A helical surface rich in aromatic side chains poses a problem of fit: a binder must cover broad, rigid rings without crowding them, while accommodating the charged groups nearby. Here the surface belonged to a peptidase M1 membrane alanine aminopeptidase domain-containing protein from Spirochaetota, and its partner was a 76-residue minibinder.

Target sequence: MEKINSILSGIDILISYRKNENVISQKLLGYAEEIIEYYNKTLGFYPYKKLLINPGFKSSFGGYPDRKDKIYLHGVNMFEVKPIEYWKWILSHEIAHIYFGFCIC

Starting binder: MRKVSRKQYERLRRGARKILRHARESIREIEREVRADPNLTDDDLRDVREMKRALRDLAALMEEVLRKLKEANERN

Folding the sequences together gives this model.
């Protein structure tokens, strides 16, 4: 498992990825930065110090919060057949759960 | 549910409404782009459906957030 990270406004955004997925993971990191920046501007906070984005193991599409600051991205084959903009909207939905998890429970 | 101040409640409410509006507008924009492009393949249309689903899921989450915020405010 490989890793990349970026620090945005004190938030450590860390992506773990599989060996041949560096290029897509760099793009996903950029989208995560855009989304966090937009949500922070809109909502005024991020509730944690980190955002952890890990590959999932299910074949179906979905993000799933394992911890309050962690997302799994399922659907491994999706990197091979999906436009990168598709992943932008998936991340937007999953990251929203991090901000609003306290409201949904 | 964690207690939130009145200022935090209003900012969360305004923010969730803004995100909801953005998700809905993005869906409408995608639909306009699909209607305007005669060259979309079946694979393109599948990707469009999945993007719209992700946006609809985001909109639904914001609707639930707004409902939960209203409930929390009314109980306080």
């Amino acid at each position: 498992m490989e890793k990349i990270n970026s620090i945005l406004s004190g938030i450590d955004i860390l992506i773990s990825y599989r060996k041949n997925e560096n290029v897509i993971s760099q793009k996903l990191l950029g989208y995560a930065e855009e989304i966090i920046e937009y949500y922070n501007k809109t909502l005024g906070f991020y509730p944690y110090k980190k955002l952890l984005i890990n590959p999932g193991f299910k074949s179906s599409f979905g993000g799933y919060p394992d911890r309050k600051d962690k997302i799994y991205l399922h659907g491994v084959n999706m990197f091979e057949v999906k436009p990168i903009e598709y992943w932008k909207w998936i991340l937007s939905h999953e990251i929203a759960h991090i901000y609003f998890g306290f409201c949904i429970c | 549910m964690r207690k939130v101040s009145r200022k935090q409640y209003e900012r969360l409410r305004r923010g969730a409404r803004k995100i909801l509006r953005h998700a809905r507008e993005s869906i409408r924009e995608i639909e306009r782009e699909v209607r305007a492009d005669p060259n979309l393949t079946d694979d393109d249309l599948r990707d469009v459906r999945e993007m719209k689903r992700a946006l609809r899921d985001l909109a639904a989450l914001m609707e639930e957030v707004l409902r939960k915020l209203k409930e929390a405010n009314e109980r306080n």

All structures and outcomes were computed, and none was confirmed by experiment. In the starting design, the binder's first helix lay against the target from Y38 to F45, and its second ran from K82 to F100. Each variant was made from, and compared with, the baseline, meaning the best design so far.

## Variant 1

With I19->W, the binder was predicted to hold the target far less firmly. On the first helix, I19 had nestled among target Y38, Y39, T42 and L43. The variant had no reliable placement, so crowding by the much larger indole ring could only be inferred.

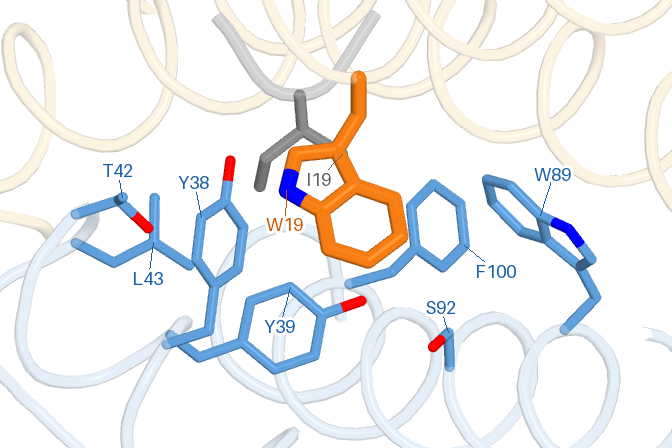
I19->W, with the old side chain gray, the new one orange, and target residues including Y38, Y39, T42 and L43 blue. Dashes in these pictures mark polar contacts in a single prediction; the text goes by what most predictions agree on, which may be fewer bonds.

## Variant 2

When R11->W, M62->F and E64->W were made, expected binding was much poorer. Binder R11 had hydrogen-bonded to the backbone of target K41, M62 had touched target F100, and E64 had lacked a steady partner. The new complex was too uncertain to show which aromatic replacement was responsible.

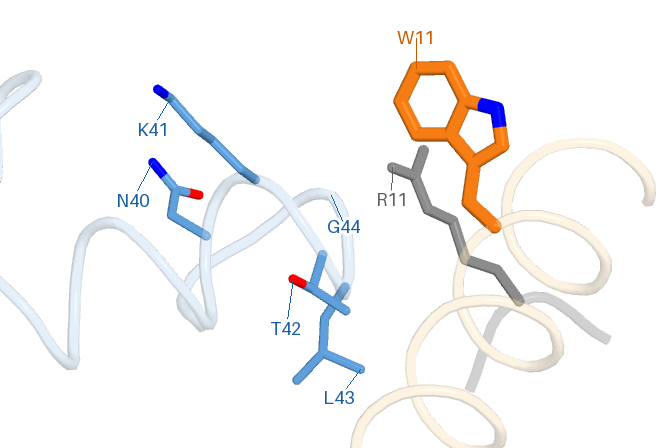
R11->W beside target K41, L43 and G44.

## Variant 3

For L12->E, I19->M and V65->I, the computed result was a large loss, with no dependable binding geometry. Binder L12 had rested on target F45, I19 on the patch around target Y39, and V65 on target F100. A carboxylate is a poor partner for a phenyl ring, although that change was not isolated.

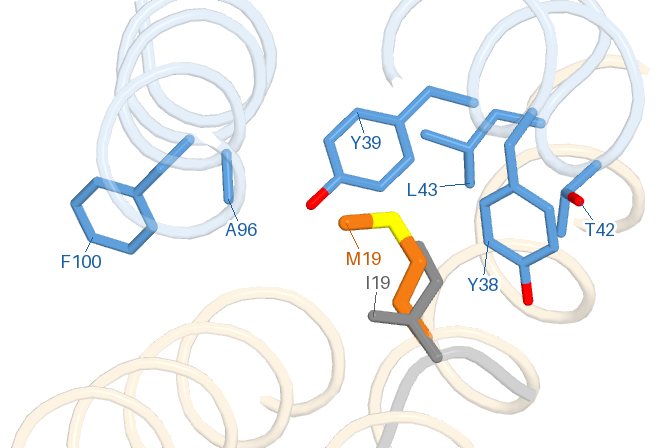
I19->M among target Y38, Y39, T42 and L43.

## Variant 4

Changed by G15->L, D47->I and L58->V, the binder was predicted to bind far less strongly. Its G15 had grazed target T42 and L43, D47 had met target P83, and L58 had lain near target H93. Leucine may have needed room that glycine left free, but no trustworthy complex emerged to confirm this.

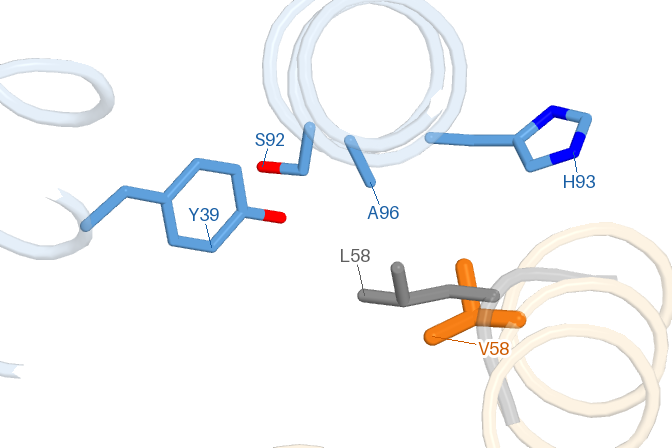
L58->V, laid onto the earlier design's pose, near target Y39, S92, H93 and A96.

## Variant 5

With D47->Y, D57->Y and L61->V, the modelled hold was far weaker and the binder's position uncertain. Along the second helix, D47 had contacted target P83, D57 target H93, and L61 target A96 and H97. The effects of adding rings and shortening the leucine could not be separated.

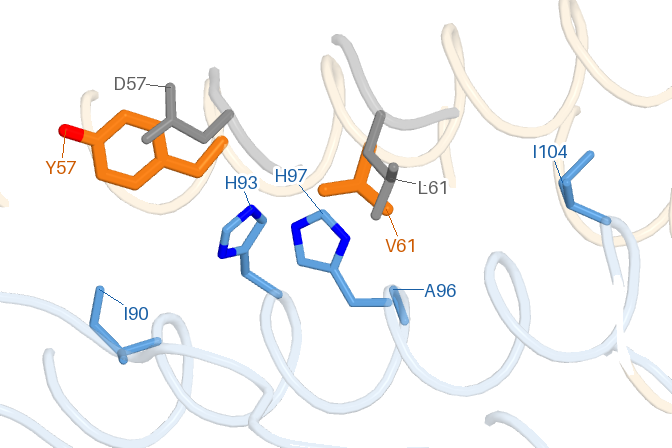
L61->V and D57->Y near target H93, A96 and H97.

## Variant 6

When L58->Q was made alone, expected binding was much poorer, and no convincing complex formed. Binder L58 had only brushed target Y39, S92, H93 and A96. Even so, the position seemed to need a nonpolar group, perhaps because a sheltered amide gives up water without finding new hydrogen bonds.

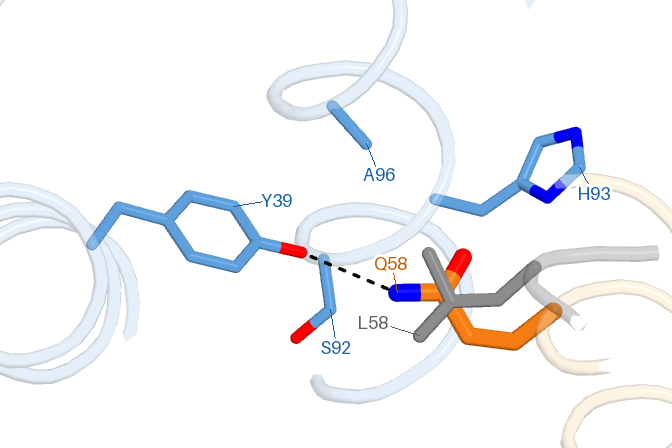
L58->Q facing target Y39, S92, H93 and A96.

## Variant 7

For R11->F, K18->Y and L58->S, the prediction was a large loss. Phenylalanine could not supply arginine's hydrogen bond to target K41, tyrosine replaced a lysine that had leaned on target T42, and serine made binder position 58 polar. Any of these might have mattered, as the variant could not be reliably placed.

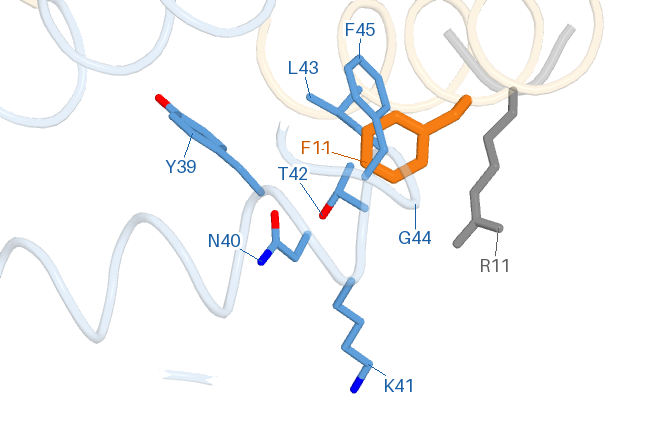
R11->F, superimposed on the earlier design's pose, beside target K41, L43 and G44.

## Variant 8

Changed by S26->A, the binder was predicted to bind far more strongly, and this became the baseline. On the first helix, serine had scarcely reached target W89, whereas alanine settled against it. Removing the hydroxyl probably let a small nonpolar surface meet the indole without the cost of burying a polar group.

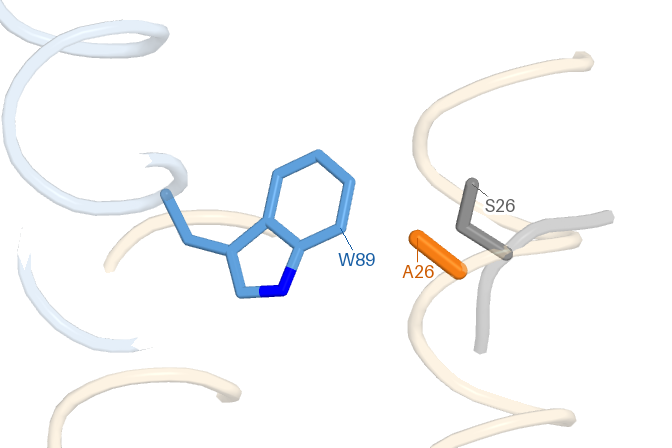
S26->A next to target W89.

## Variant 9

With A26->V, the modelled binder held the target less firmly. Valine still contacted target W89, so nonpolar character alone was apparently insufficient. Its branches may have been too bulky for a space that suited a methyl group, and alanine was retained.

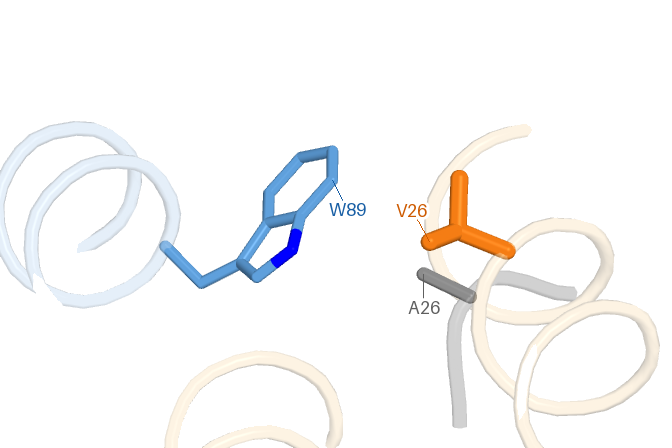
A26->V next to target W89.

## Variant 10

When M51->I was made, expected binding was much poorer. Both side chains lay against target Y86 and W89, so the contacts did not explain the loss. Flexible methionine may have followed these rings better than isoleucine, which branches close to the backbone.

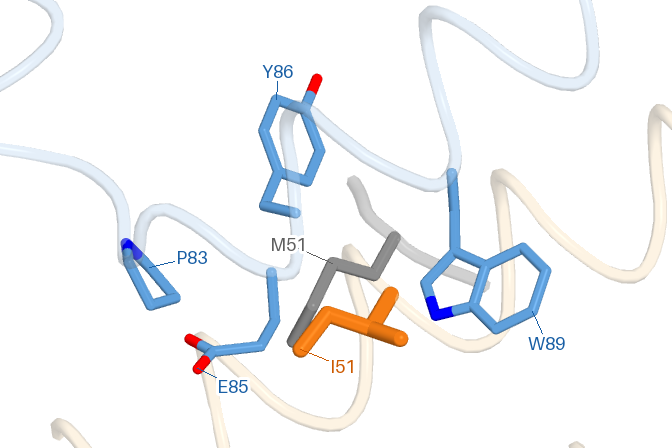
M51->I among target P83, E85, Y86 and W89.

## Variant 11

For V65->A, the computed result was a loss relative to the baseline. Valine had spanned target F100 and I104, while alanine reached only F100. Binder L61 gained contact with F100, but this apparently did not compensate.

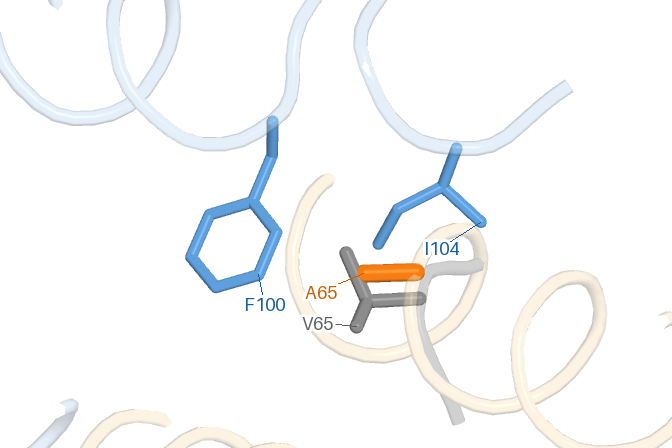
V65->A beside target F100 and I104.

## Variant 12

Changed by A54->I, the binder was predicted to bind far less strongly. Alanine had touched target I90, and isoleucine added Y86 and W89, but binder E50 lost its hydrogen bond to target Y86. In this background, the extra bulk may have disturbed the neighboring fit.

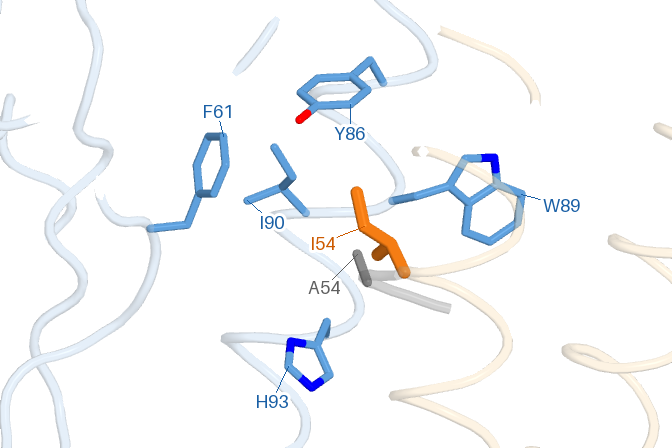
A54->I among target Y86, W89 and I90.

## Variant 13

With M1->L, D57->W and M62->P, the predicted hold was far weaker, with no credible arrangement of the complex. Binder M1, in a loop, and M62 had both contacted target F100, while D57 had met target H93. Proline disrupts helical hydrogen bonding, making it a plausible but unproven cause.

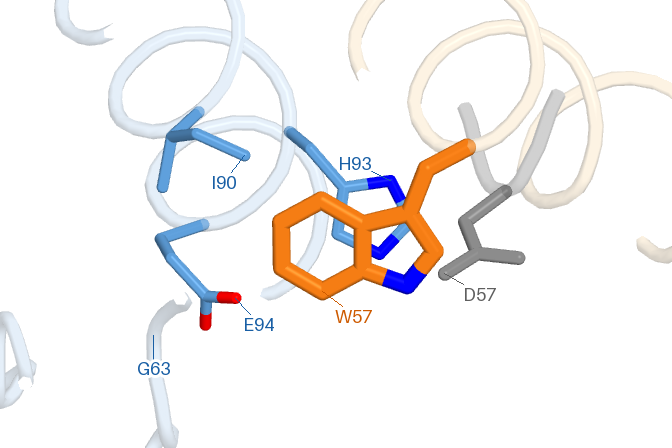
D57->W near target I90, H93 and E94.

## Variant 14

When R11->D was made, expected binding was much poorer. Arginine had hydrogen-bonded to the target K41 backbone and lain along L43 and G44. Aspartate, short and unable to donate that bond, merely skimmed target T42 and L43. Binder M62 also left target F100, and new contacts elsewhere, including binder L12 with target C103, seemingly could not offset these losses.

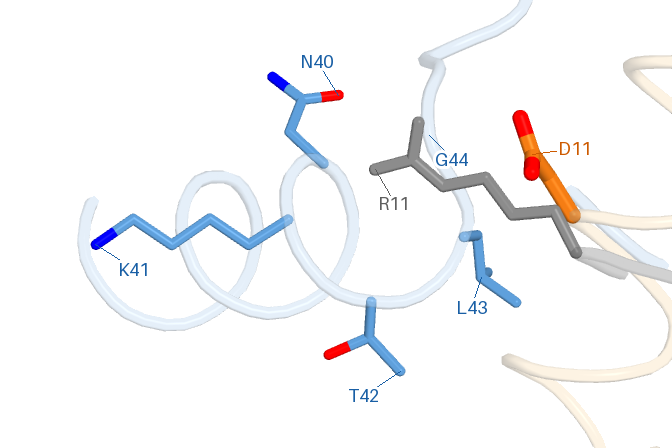
R11->D beside target K41, T42, L43 and G44.

## Variant 15

For I19->F, the prediction was a large loss. The ring kept target Y39 but exchanged Y38, T42 and L43 for S92, H93 and A96. Binder K18 also parted from target T42, and binder E50 from target Y86. Like the tryptophan result, this suggested that an aromatic ring fitted poorly in isoleucine's place.

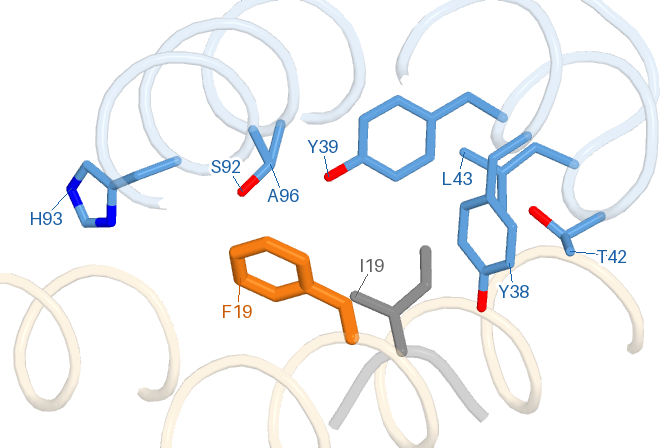
I19->F among target Y38, Y39, T42, L43, S92, H93 and A96.

## Variant 16

Changed by E50->I, the binder was expected to bind less strongly. Isoleucine stayed against target Y86 but could not reproduce glutamate's hydrogen bond to it, which suggested that the polar end of the side chain was useful.

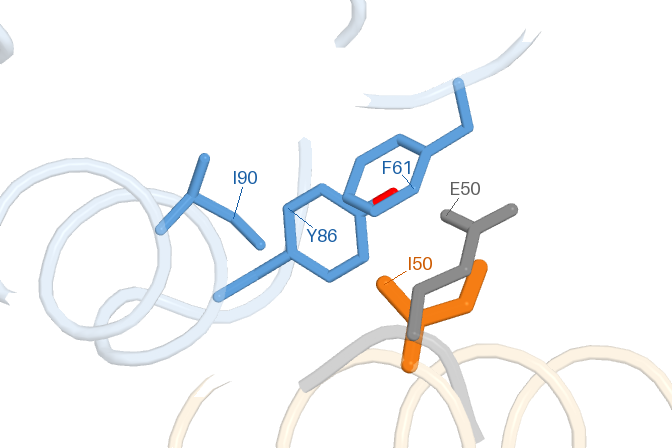
E50->I near target F61, Y86 and I90.

## Variant 17

With E50->W, D57->Q and K68->I, the modelled hold was far weaker. Tryptophan met target K82 and Y86 without the former hydrogen bond, glutamine loosened contact with target H93, and isoleucine closed on target I104. Among other shifts, binder A26 left target W89, and binder D47 lost its salt bridge to target K82. No single change could be blamed.

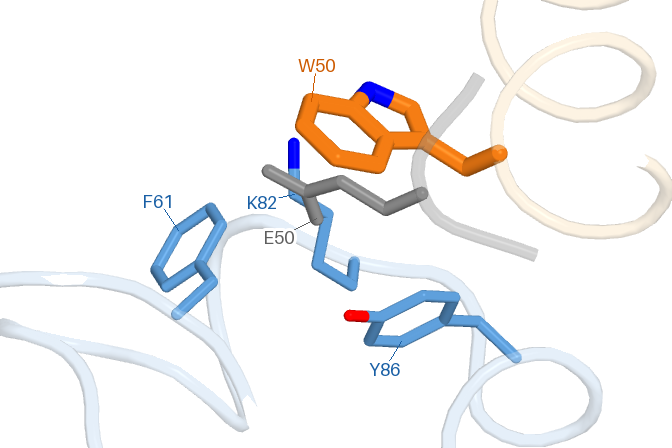
E50->W near target F61, K82 and Y86.

## Variant 18

When E50->L was made, predicted binding was poorer. Leucine, like isoleucine, preserved contact with target Y86 but gave up the hydrogen bond. The same outcome from differently branched side chains pointed to the missing carboxylate more than to shape.

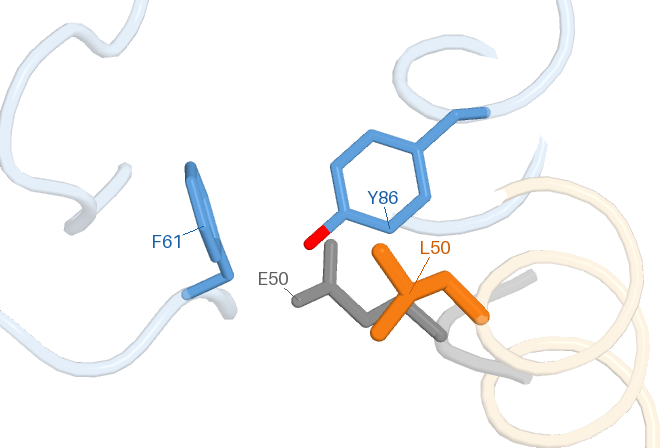
E50->L near target F61 and Y86.

## Variant 19

For A16->I, A54->I and V65->A, the computed result was a gain over the baseline, and all three changes were kept. Binder I16, like the alanine before it, only grazed target L43. Binder I54 extended from target I90 to Y86 and W89, while A65 kept target F100 and lost I104. Elsewhere, binder M51 traded target W89 for P83, binder L61 gained target F100, and binder E50 lost its hydrogen bond to target Y86.

Both A54->I and V65->A had been unfavorable alone, so the effects were not additive. I16 may have adjusted how the helices sat, but it was never tested alone, and its contacts did not explain the gain.

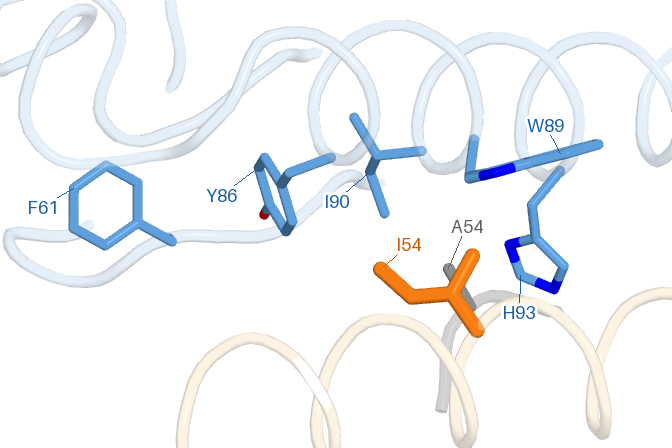
A54->I among target Y86, W89, I90 and H93.

## What the target favored

The best design was variant 19, which carried A16->I, S26->A, A54->I and V65->A and was predicted to bind far better than the start.

Final binder: MRKVSRKQYERLRRGIRKILRHAREAIREIEREVRADPNLTDDDLRDVREMKRILRDLAALMEEALRKLKEANERN

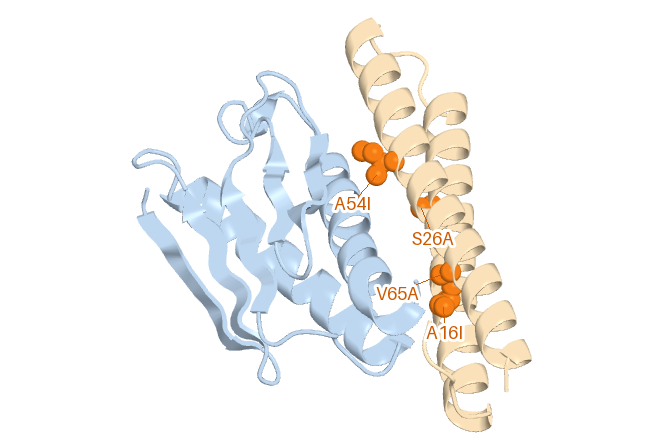
The final complex, with the target pale blue, the binder pale orange and side chains that differ from the start as orange spheres.

The predictions favored closely sized nonpolar side chains against the target's rings. On the first helix, these were L12 at target F45, I19 at target Y38 and Y39, and the small A26 at target W89. On the second, M51, I54 and L55 covered the region around target Y86 and W89, L58 met target H93, and L61, M62 and A65 gathered around target F100. I54 and A65 were favored only when introduced together with I16.

Polar partners flanked this core: binder R11 donated a hydrogen bond to the target K41 backbone, and the acidic D47 and E50 finally formed salt bridges with target K82. The predictions argued against aromatic rings at binder position 19, serine or valine at 26, isoleucine at 51, a polar group at 58, aspartate at 11 and nonpolar replacements at 50.